# A nanobody against a helicase-associated domain

The surface this nanobody covers is made of helices and the loops that leave them: a helix ending in a glycine-rich turn on one side, and a helix running into the C-terminal tail on the other. It belongs to a helicase associated domain-containing protein from Streptomycetaceae. The structures are computed, and the effects on binding, however reasonable they look, are only predictions.

Target sequence: MERARRRERARSSQWTTTWASNLAAARQYAERGGHLDVPRSHVETIDGTAHTLGIFIANQRARRAGLAPERVAELTALGMRWG

Starting nanobody: QVQLVETGGGLVQAGGSLRLSCAASGNTGSIIAMGWYRQAPGKQRELVAAINNLGEAGYADSVQGRFTISRDNAKNAVYLQMNSLTPEDTAVYFCNARVLVLRPGSDKNNYWGQGTQVTVSS

Folding the sequences together gives this model.
């Protein structure tokens, strides 16, 4: 039955959060307004996939000291304000 | 529209230093972040360093501790001080500016310079 495959893809699509896909969502947001001052409740949709971008950005800002230097650079290039 | 002009590239011996400059002109009030990228022959362009309007900076792991990005708000310029250079730093270095846009999806949201060659001899 195809329901299991649709459910697997929907689950995978809904829960597939990697650095690359979250960064793509951040990039899409920044390209509209030029910043990453994202409201915590904001959800960004990219190619039909929802990303809880507000939570993602808040978490990165809160854990800046633990981020790999390249990740800090990537978000800074998109206009992230850290402090 | 923003125009970016890089200067400061050249030939330098391994262990040496070089300072790149990038001057922005045009609608510079829309710039919210600037950065340096580099591209070596046969490789993809990679982010080297970025700095935002508040002066907060980030660096690629390969250059952390050796390179420093800085910004002169009055001159709308960004600089890259490159120390302890190695042949692996040889590349064309590009300046980038990310801008606020009036019409998302229609307006250009970032701009690139022409690039400046950096060659580090062993």
């Amino acid at each position: 039955m195809e329901r299991a495959r649709r459910r697997e893809r929907a689950r995978s699509s809904q829960w597939t959060t990697t650095w690359a896909s979250n960064l793509a969502a951040a990039r899409q947001y920044a390209e509209r307004g030029g910043h990453l001052d994202v409201p915590r409740s904001h959800v960004e949709t990219i190619d039909g996939t929802a990303h809880t971008l507000g939570i993602f950005i808040a978490n990165q800002r809160a854990r800046r000291a633990g981020l790999a230097p390249e990740r800090v650079a990537e978000l800074t290039a998109l206009g992230m304000r850290w402090g | 529209q923003v125009q970016l002009v890089e200067t400061g590239g050249g030939l330098v011996q391994a262990g040496g230093s070089l300072r790149l400059s990038c001057a922005a002109s045009g609608n510079t009030g829309s710039i919210i972040a600037m950065g340096w990228y580099r591209q070596a022959p046969g490789k993809q362009r990679e982010l080297v360093a970025a700095i935002n309007n508040l002066g907060e900076a980030g660096y690629a792991d390969s250059v952390q501790g050796r390179f420093t990005i800085s910004r002169d708000n009055a001159k709308n310029a960004v600089y890259l001080q490159m120390n302890s250079l190695t042949p692996e730093d040889t590349a064309v270095y590009f300046c980038n500016a990310r801008v606020l846009v009036l019409r998302p999806g229609s307006d250009k949201n970032n701009y690139w310079g022409q690039g400046t060659q950096v060659t580090v001899s062993s």

Numbering runs sequentially along each chain rather than by an antibody scheme. Each trial is compared with the template, the best design up to that point.

## The target's C-terminal helix and tail

Trial 1 makes A33Q in CDR1, and the modelled interaction gets much weaker. The binder's Ala33 only grazes target Thr76, Ala77 and Gly79, and with glutamine the complex has no reliable pose. A long polar side chain probably fits poorly against this close, largely nonpolar patch.

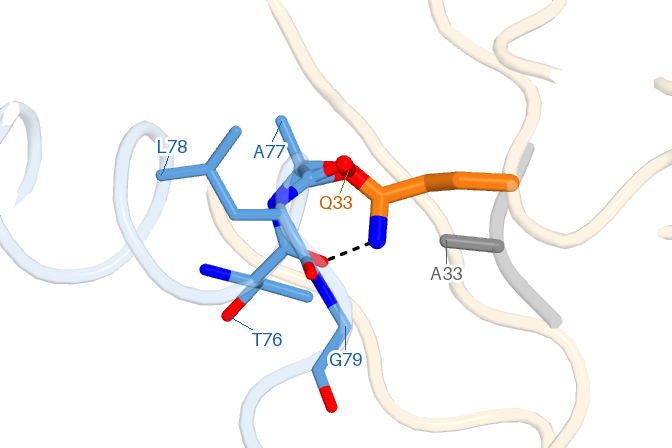
A33Q beside target Thr76, Ala77 and Gly79, with the old side chain gray, the new one orange and target residues blue. Throughout, dashed lines are the polar contacts of just the one model drawn; only those that persist from model to model count as bonds in the text.

In trial 2, the CDR3 edit R98E underperforms badly in silico. The binder's Arg98 hydrogen-bonds to the backbone of target Ala77 and rests against Leu78, whereas the variant cannot be placed with confidence. Glutamate cannot donate that bond, and its charge may be repelled by nearby target Glu31.

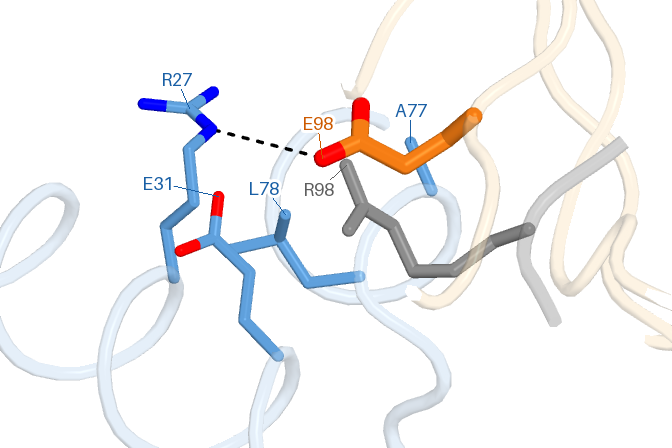
R98E with target Arg27, Glu31, Ala77 and Leu78.

With E56W in CDR2, trial 3, the modelled interaction weakens sharply. The binder's Glu56 hydrogen-bonds to the backbone of target Trp82 and Gly83 and lies against Trp82. The variant's pose is uncertain, but a bulky indole seems a poor substitute for a carboxylate that can accept bonds from the tail.

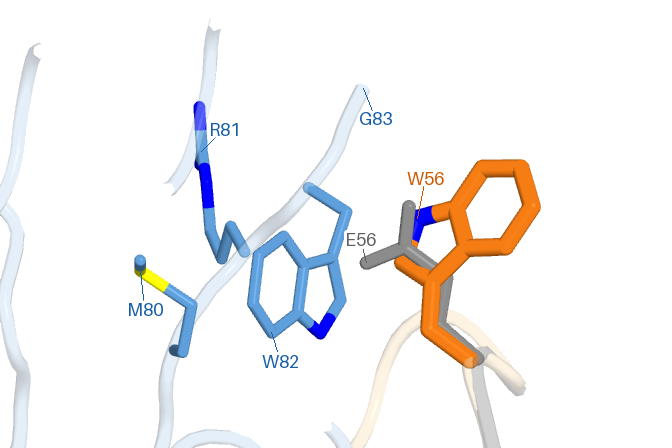
E56W laid onto the earlier design's pose, with target Met80 to Gly83.

## CDR3 and CDR2 on either side of the site

Trial 4 brings N109T to CDR3, and the modelled interaction gets much stronger. Asn109 touches and hydrogen-bonds to target Glu31 alone. Threonine bonds to the backbone of target Ala30 and Glu31 and fits against Glu31, Gly33 and Gly34. Its short, branched side chain appears to suit a turn where glycines leave the main chain exposed.

Elsewhere, binder Val101 gains contact and a backbone-to-backbone bond with target Gly33, and binder Asn52 meets target Thr76. Binder Ile32 loses target Gly34, and binder Arg98 loses its bond to target Ala77. N109T enters the template.

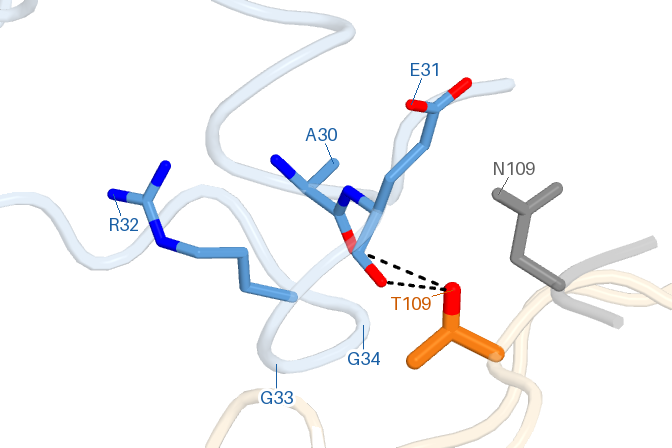
N109T with target Ala30 to Gly34.

Trial 5, G58Y in CDR2, underperforms by a wide margin in silico. The binder's Gly58 skims target Pro69, Val72 and Ala73, and no dependable pose emerges with tyrosine. The helix probably passes too close to leave room for a ring.

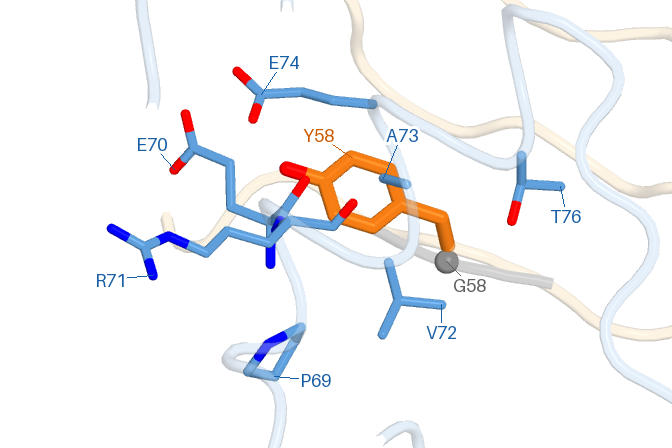
G58Y laid onto the earlier design's pose, with target Pro69 to Glu74 and Thr76.

R98K/G105W, both in CDR3, make up trial 6 and leave the modelled interaction far weaker. Lys98 keeps arginine's contacts with target Gly34 and Leu78. Trp105 finds no lasting partner, so glycine's backbone bond to target Arg32 disappears, as does the bond from binder Thr109 to target Ala30. Tryptophan may distort the loop, but the two edits cannot be separated here.

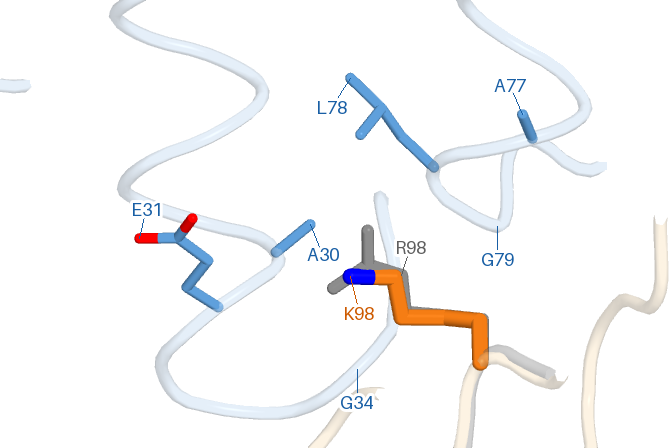
The R98K edit with target Ala30, Glu31, Gly34 and Ala77 to Gly79.

For N53T in CDR2, trial 7, the modelled interaction is essentially unchanged. Asn53 only brushes target Arg81, and threonine makes no consistent contact, so there seems little to lose at this edge. The template stays.

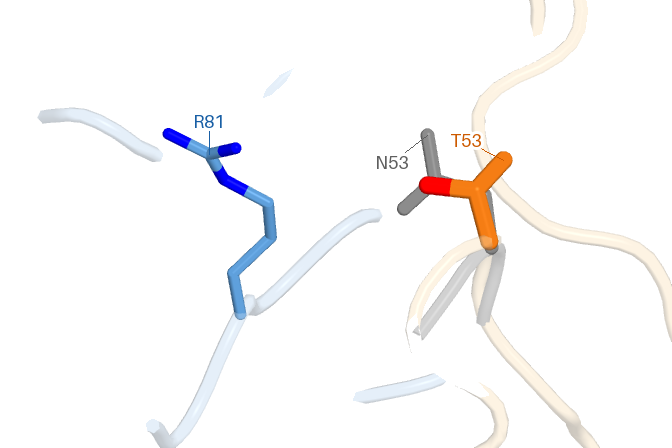
N53T near target Arg81.

## The helix face and the edge of the turn

Trial 8 tries A33V, which outperforms the template in silico. Where alanine is only just within reach of the helix, valine sits against target Ala77. A compact nonpolar branch plausibly fills space that could not accommodate the longer, polar glutamine.

Binder Arg98 also gains bonds to the backbone of target Ala30 and Ala77, and binder Asp61 to that of target Glu70. Binder Asn52 loses target Thr76, and binder Thr109 its bond to target Ala30. A33V is carried forward alongside N109T.

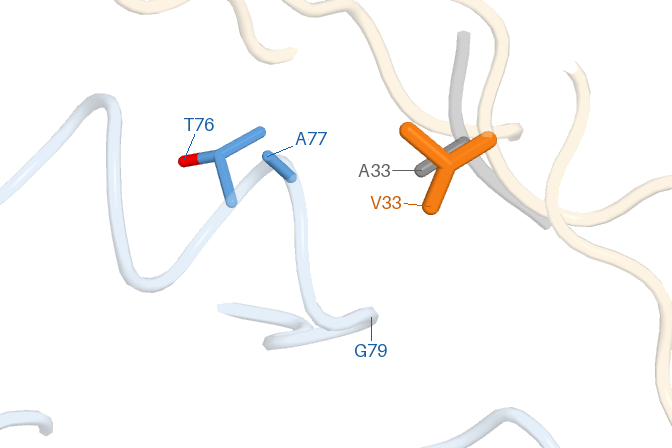
A33V with target Thr76, Ala77 and Gly79.

In trial 9, Y59R in CDR2 performs about level with the template in silico. Arginine, like tyrosine, hardly reaches target Pro69, Glu70 and Ala73, and it forms no salt bridge. Across the site, binder Pro104 gains contact with target Gly33 while binder Val101 loses its backbone bond to that residue. The edit is not kept.

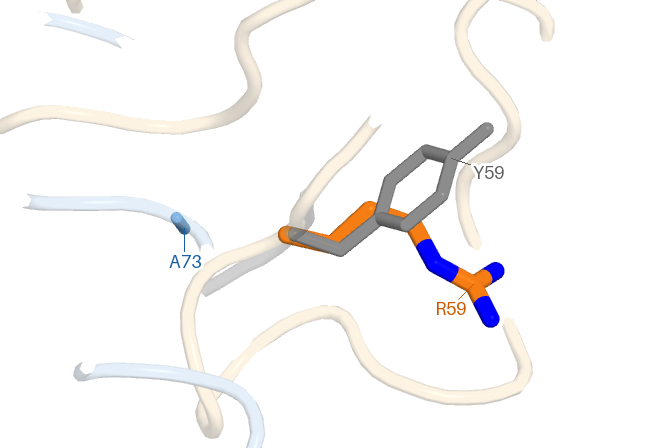
Y59R near target Ala73.

The modelled interaction gets weaker in trial 10, with V101L/R103M in CDR3. Leu101 preserves valine's contact and backbone bond with target Gly33, while Met103 gives up only arginine's faint touch on target Arg32. These contacts do not explain the decline or show which edit causes it.

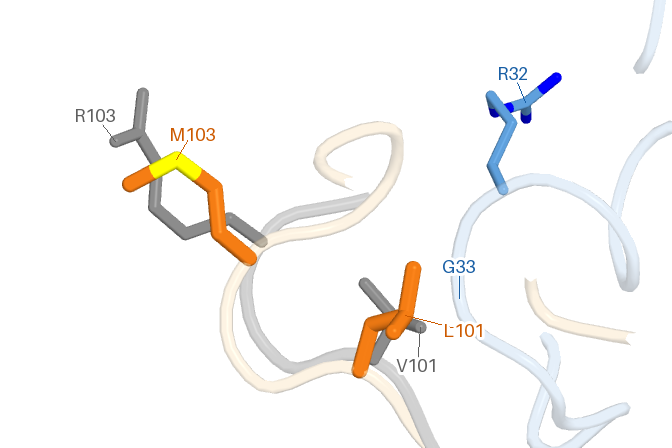
V101L/R103M with target Arg32 and Gly33.

Y59F, trial 11, makes no appreciable difference to the modelled interaction. Phenylalanine has the same glancing contact with target Pro69, Glu70 and Ala73 as tyrosine. Together with the arginine result, this suggests that neither the hydroxyl nor the ring matters much. Tyr59 remains in the binder.

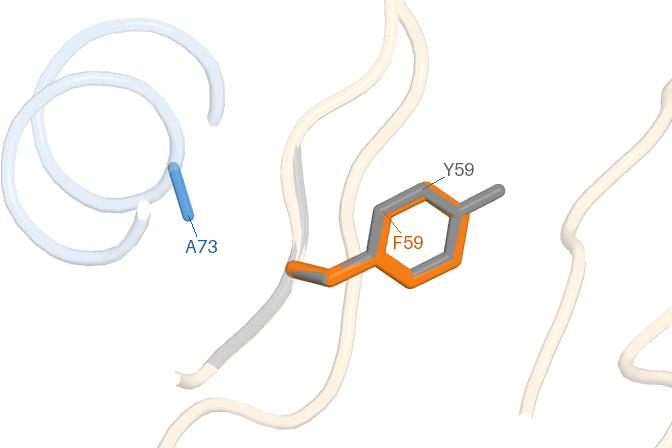
Y59F near target Ala73.

## The target's turn and its charged neighbours

Trial 12 combines L100I/T109S in CDR3 and underperforms in silico. Ile100 lies against target His35 as leucine does. Ser109 still touches target Glu31 but loses threonine's bond to its backbone and the contacts with Gly33 and Gly34. Binder Val101 picks up target Arg32, while binder Gly105 loses its bond there. Threonine's missing methyl group is a likely cause, though the serine is not tested alone.

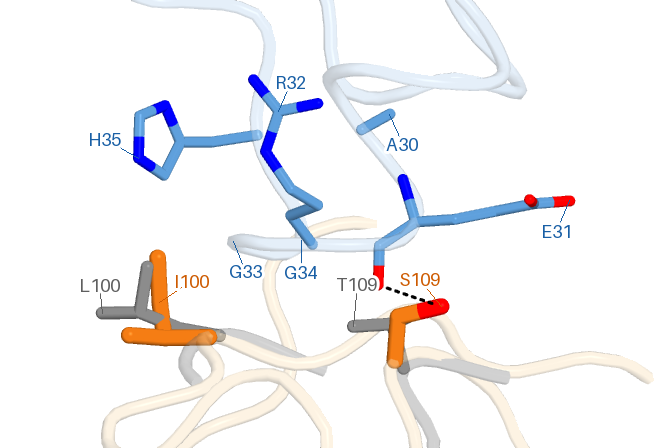
L100I/T109S with target Ala30 to His35.

With I32S/L100R, spanning CDR1 and CDR3 in trial 13, the modelled interaction gets stronger. Ser32 trades isoleucine's contact with target His35 for a hydrogen bond to the Gly34 backbone. Arg100 keeps leucine's contact with target His35, hydrogen-bonds to it and forms a salt bridge with Asp37, despite nearing the like-charged Arg81. Polar groups seem to suit this loop, although the credit belongs to the pair.

Binder Val33 now also meets target Gly79. Binder Arg98 forms a salt bridge with target Glu31 and approaches the positive Arg27, letting go of Ala30 and Gly34, and binder Leu47 loses target Glu74. Both edits join the template.

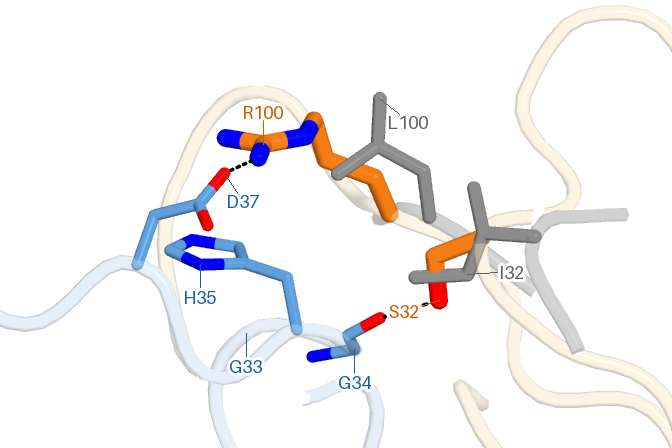
I32S/L100R with target Gly33, Gly34, His35 and Asp37.

P104I in CDR3, trial 14, leaves the modelled interaction about where it was. Isoleucine leans on target Arg32 as proline does, suggesting that either nonpolar side chain serves. Binder Gly105 loses its backbone bond to target Arg32 without evident cost, so that loss alone is unlikely to explain trial 6 or 12. Proline stays.

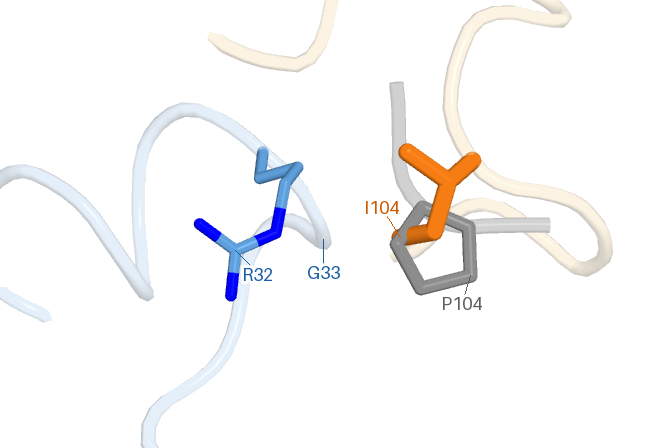
P104I with target Arg32 and Gly33.

In trial 15, R98W roughly matches the template in silico. Tryptophan gives up the salt bridge to target Glu31 but removes the like-charge pairing with Arg27. It keeps the bond to the target's Ala77 backbone and spreads across Arg27, Ala30, Glu31, Gly34 and Leu78. Binder Leu47 regains target Glu74, and binder Asn110 loses a bond to target Glu31. Broad packing apparently compensates for the charge, but the edit is not adopted.

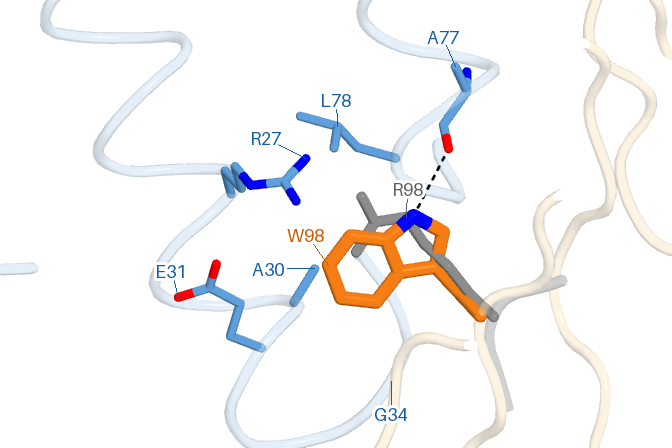
R98W with target Arg27, Ala30, Glu31, Gly34, Ala77 and Leu78.

Trial 16 pairs R98T/T109N, and the modelled interaction weakens. Thr98 reaches only target Gly34, losing arginine's hold on Glu31, Ala77 and Leu78. Asn109 bonds to the backbone of target Glu31 and Arg32 but lacks threonine's close fit to the turn. Binder Pro104 gains target Gly33, and binder Asn110 loses its bond to target Glu31. Either edit could contribute, and trial 4 already favors threonine over asparagine at 109.

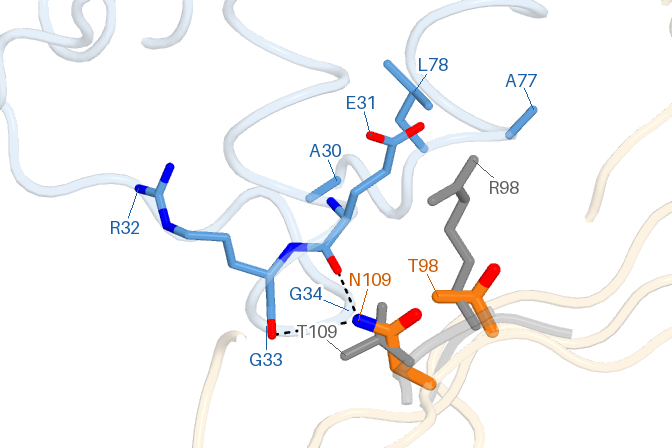
R98T/T109N with target Ala30 to Gly34, Ala77 and Leu78.

With R100H in trial 17, the modelled interaction holds roughly steady. Histidine keeps contact with target His35 but drops the hydrogen bond to it, the salt bridge to Asp37 and the like-charge approach to Arg81. Lost attraction and relieved repulsion may cancel, and the salt bridge looks dispensable. The template keeps Arg100.

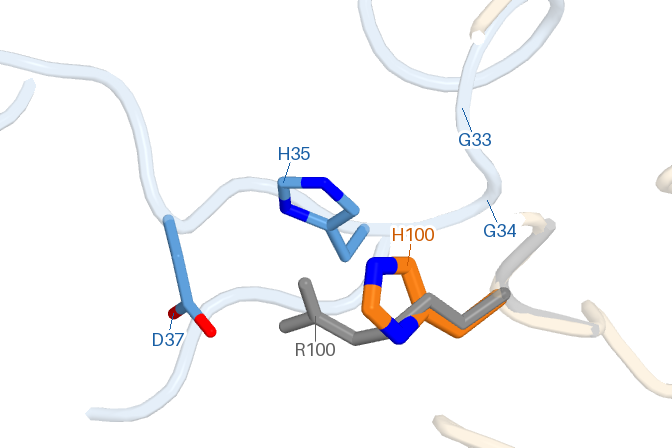
R100H with target Gly33, Gly34, His35 and Asp37.

## What this target wants from a binder

The best design comes from trial 13 and carries I32S/A33V/L100R/N109T. It far outperforms the starting nanobody in silico, with a confidently predicted interface.

Final nanobody: QVQLVETGGGLVQAGGSLRLSCAASGNTGSISVMGWYRQAPGKQRELVAAINNLGEAGYADSVQGRFTISRDNAKNAVYLQMNSLTPEDTAVYFCNARVRVLRPGSDKTNYWGQGTQVTVSS

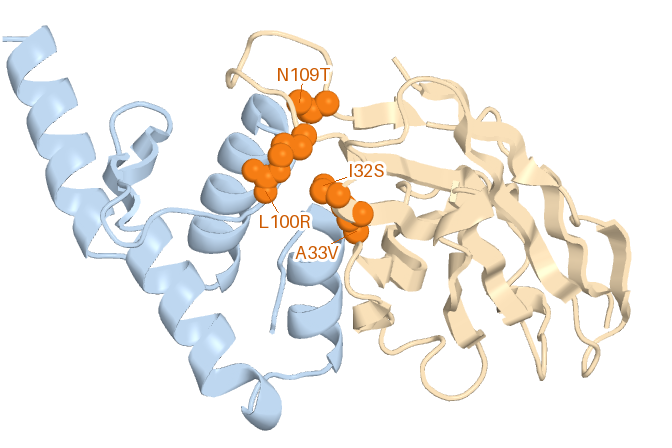
The final complex, with the target pale blue, the binder pale orange and side chains that differ from the start as orange spheres.

At the target's turn, the predictions favor close packing and hydrogen bonds to exposed backbone. Threonine at binder position 109 gives the largest modelled gain. Serine at binder position 32 and arginine at 100 help as a pair, and histidine serves about as well at 100. Binder position 98 does best with arginine or tryptophan, both large enough to reach target Leu78 and able to donate a bond to the Ala77 backbone.

Along the target's C-terminal helix, the predictions favor a compact nonpolar valine at binder position 33 and glycine at 58, with binder Leu47 and Ala50 supplying untested contacts around target Ala77. At the tail, binder Glu56 and the untested Asn52 hold the backbone. Binder positions 53, 59 and 104 tolerate the substitutions tried.

The predictions argue against glutamine at binder position 33, large aromatic rings at 56 or 58, and glutamate at 98. They also disfavor R98K/G105W, V101L/R103M, L100I/T109S and R98T/T109N, though only as pairs.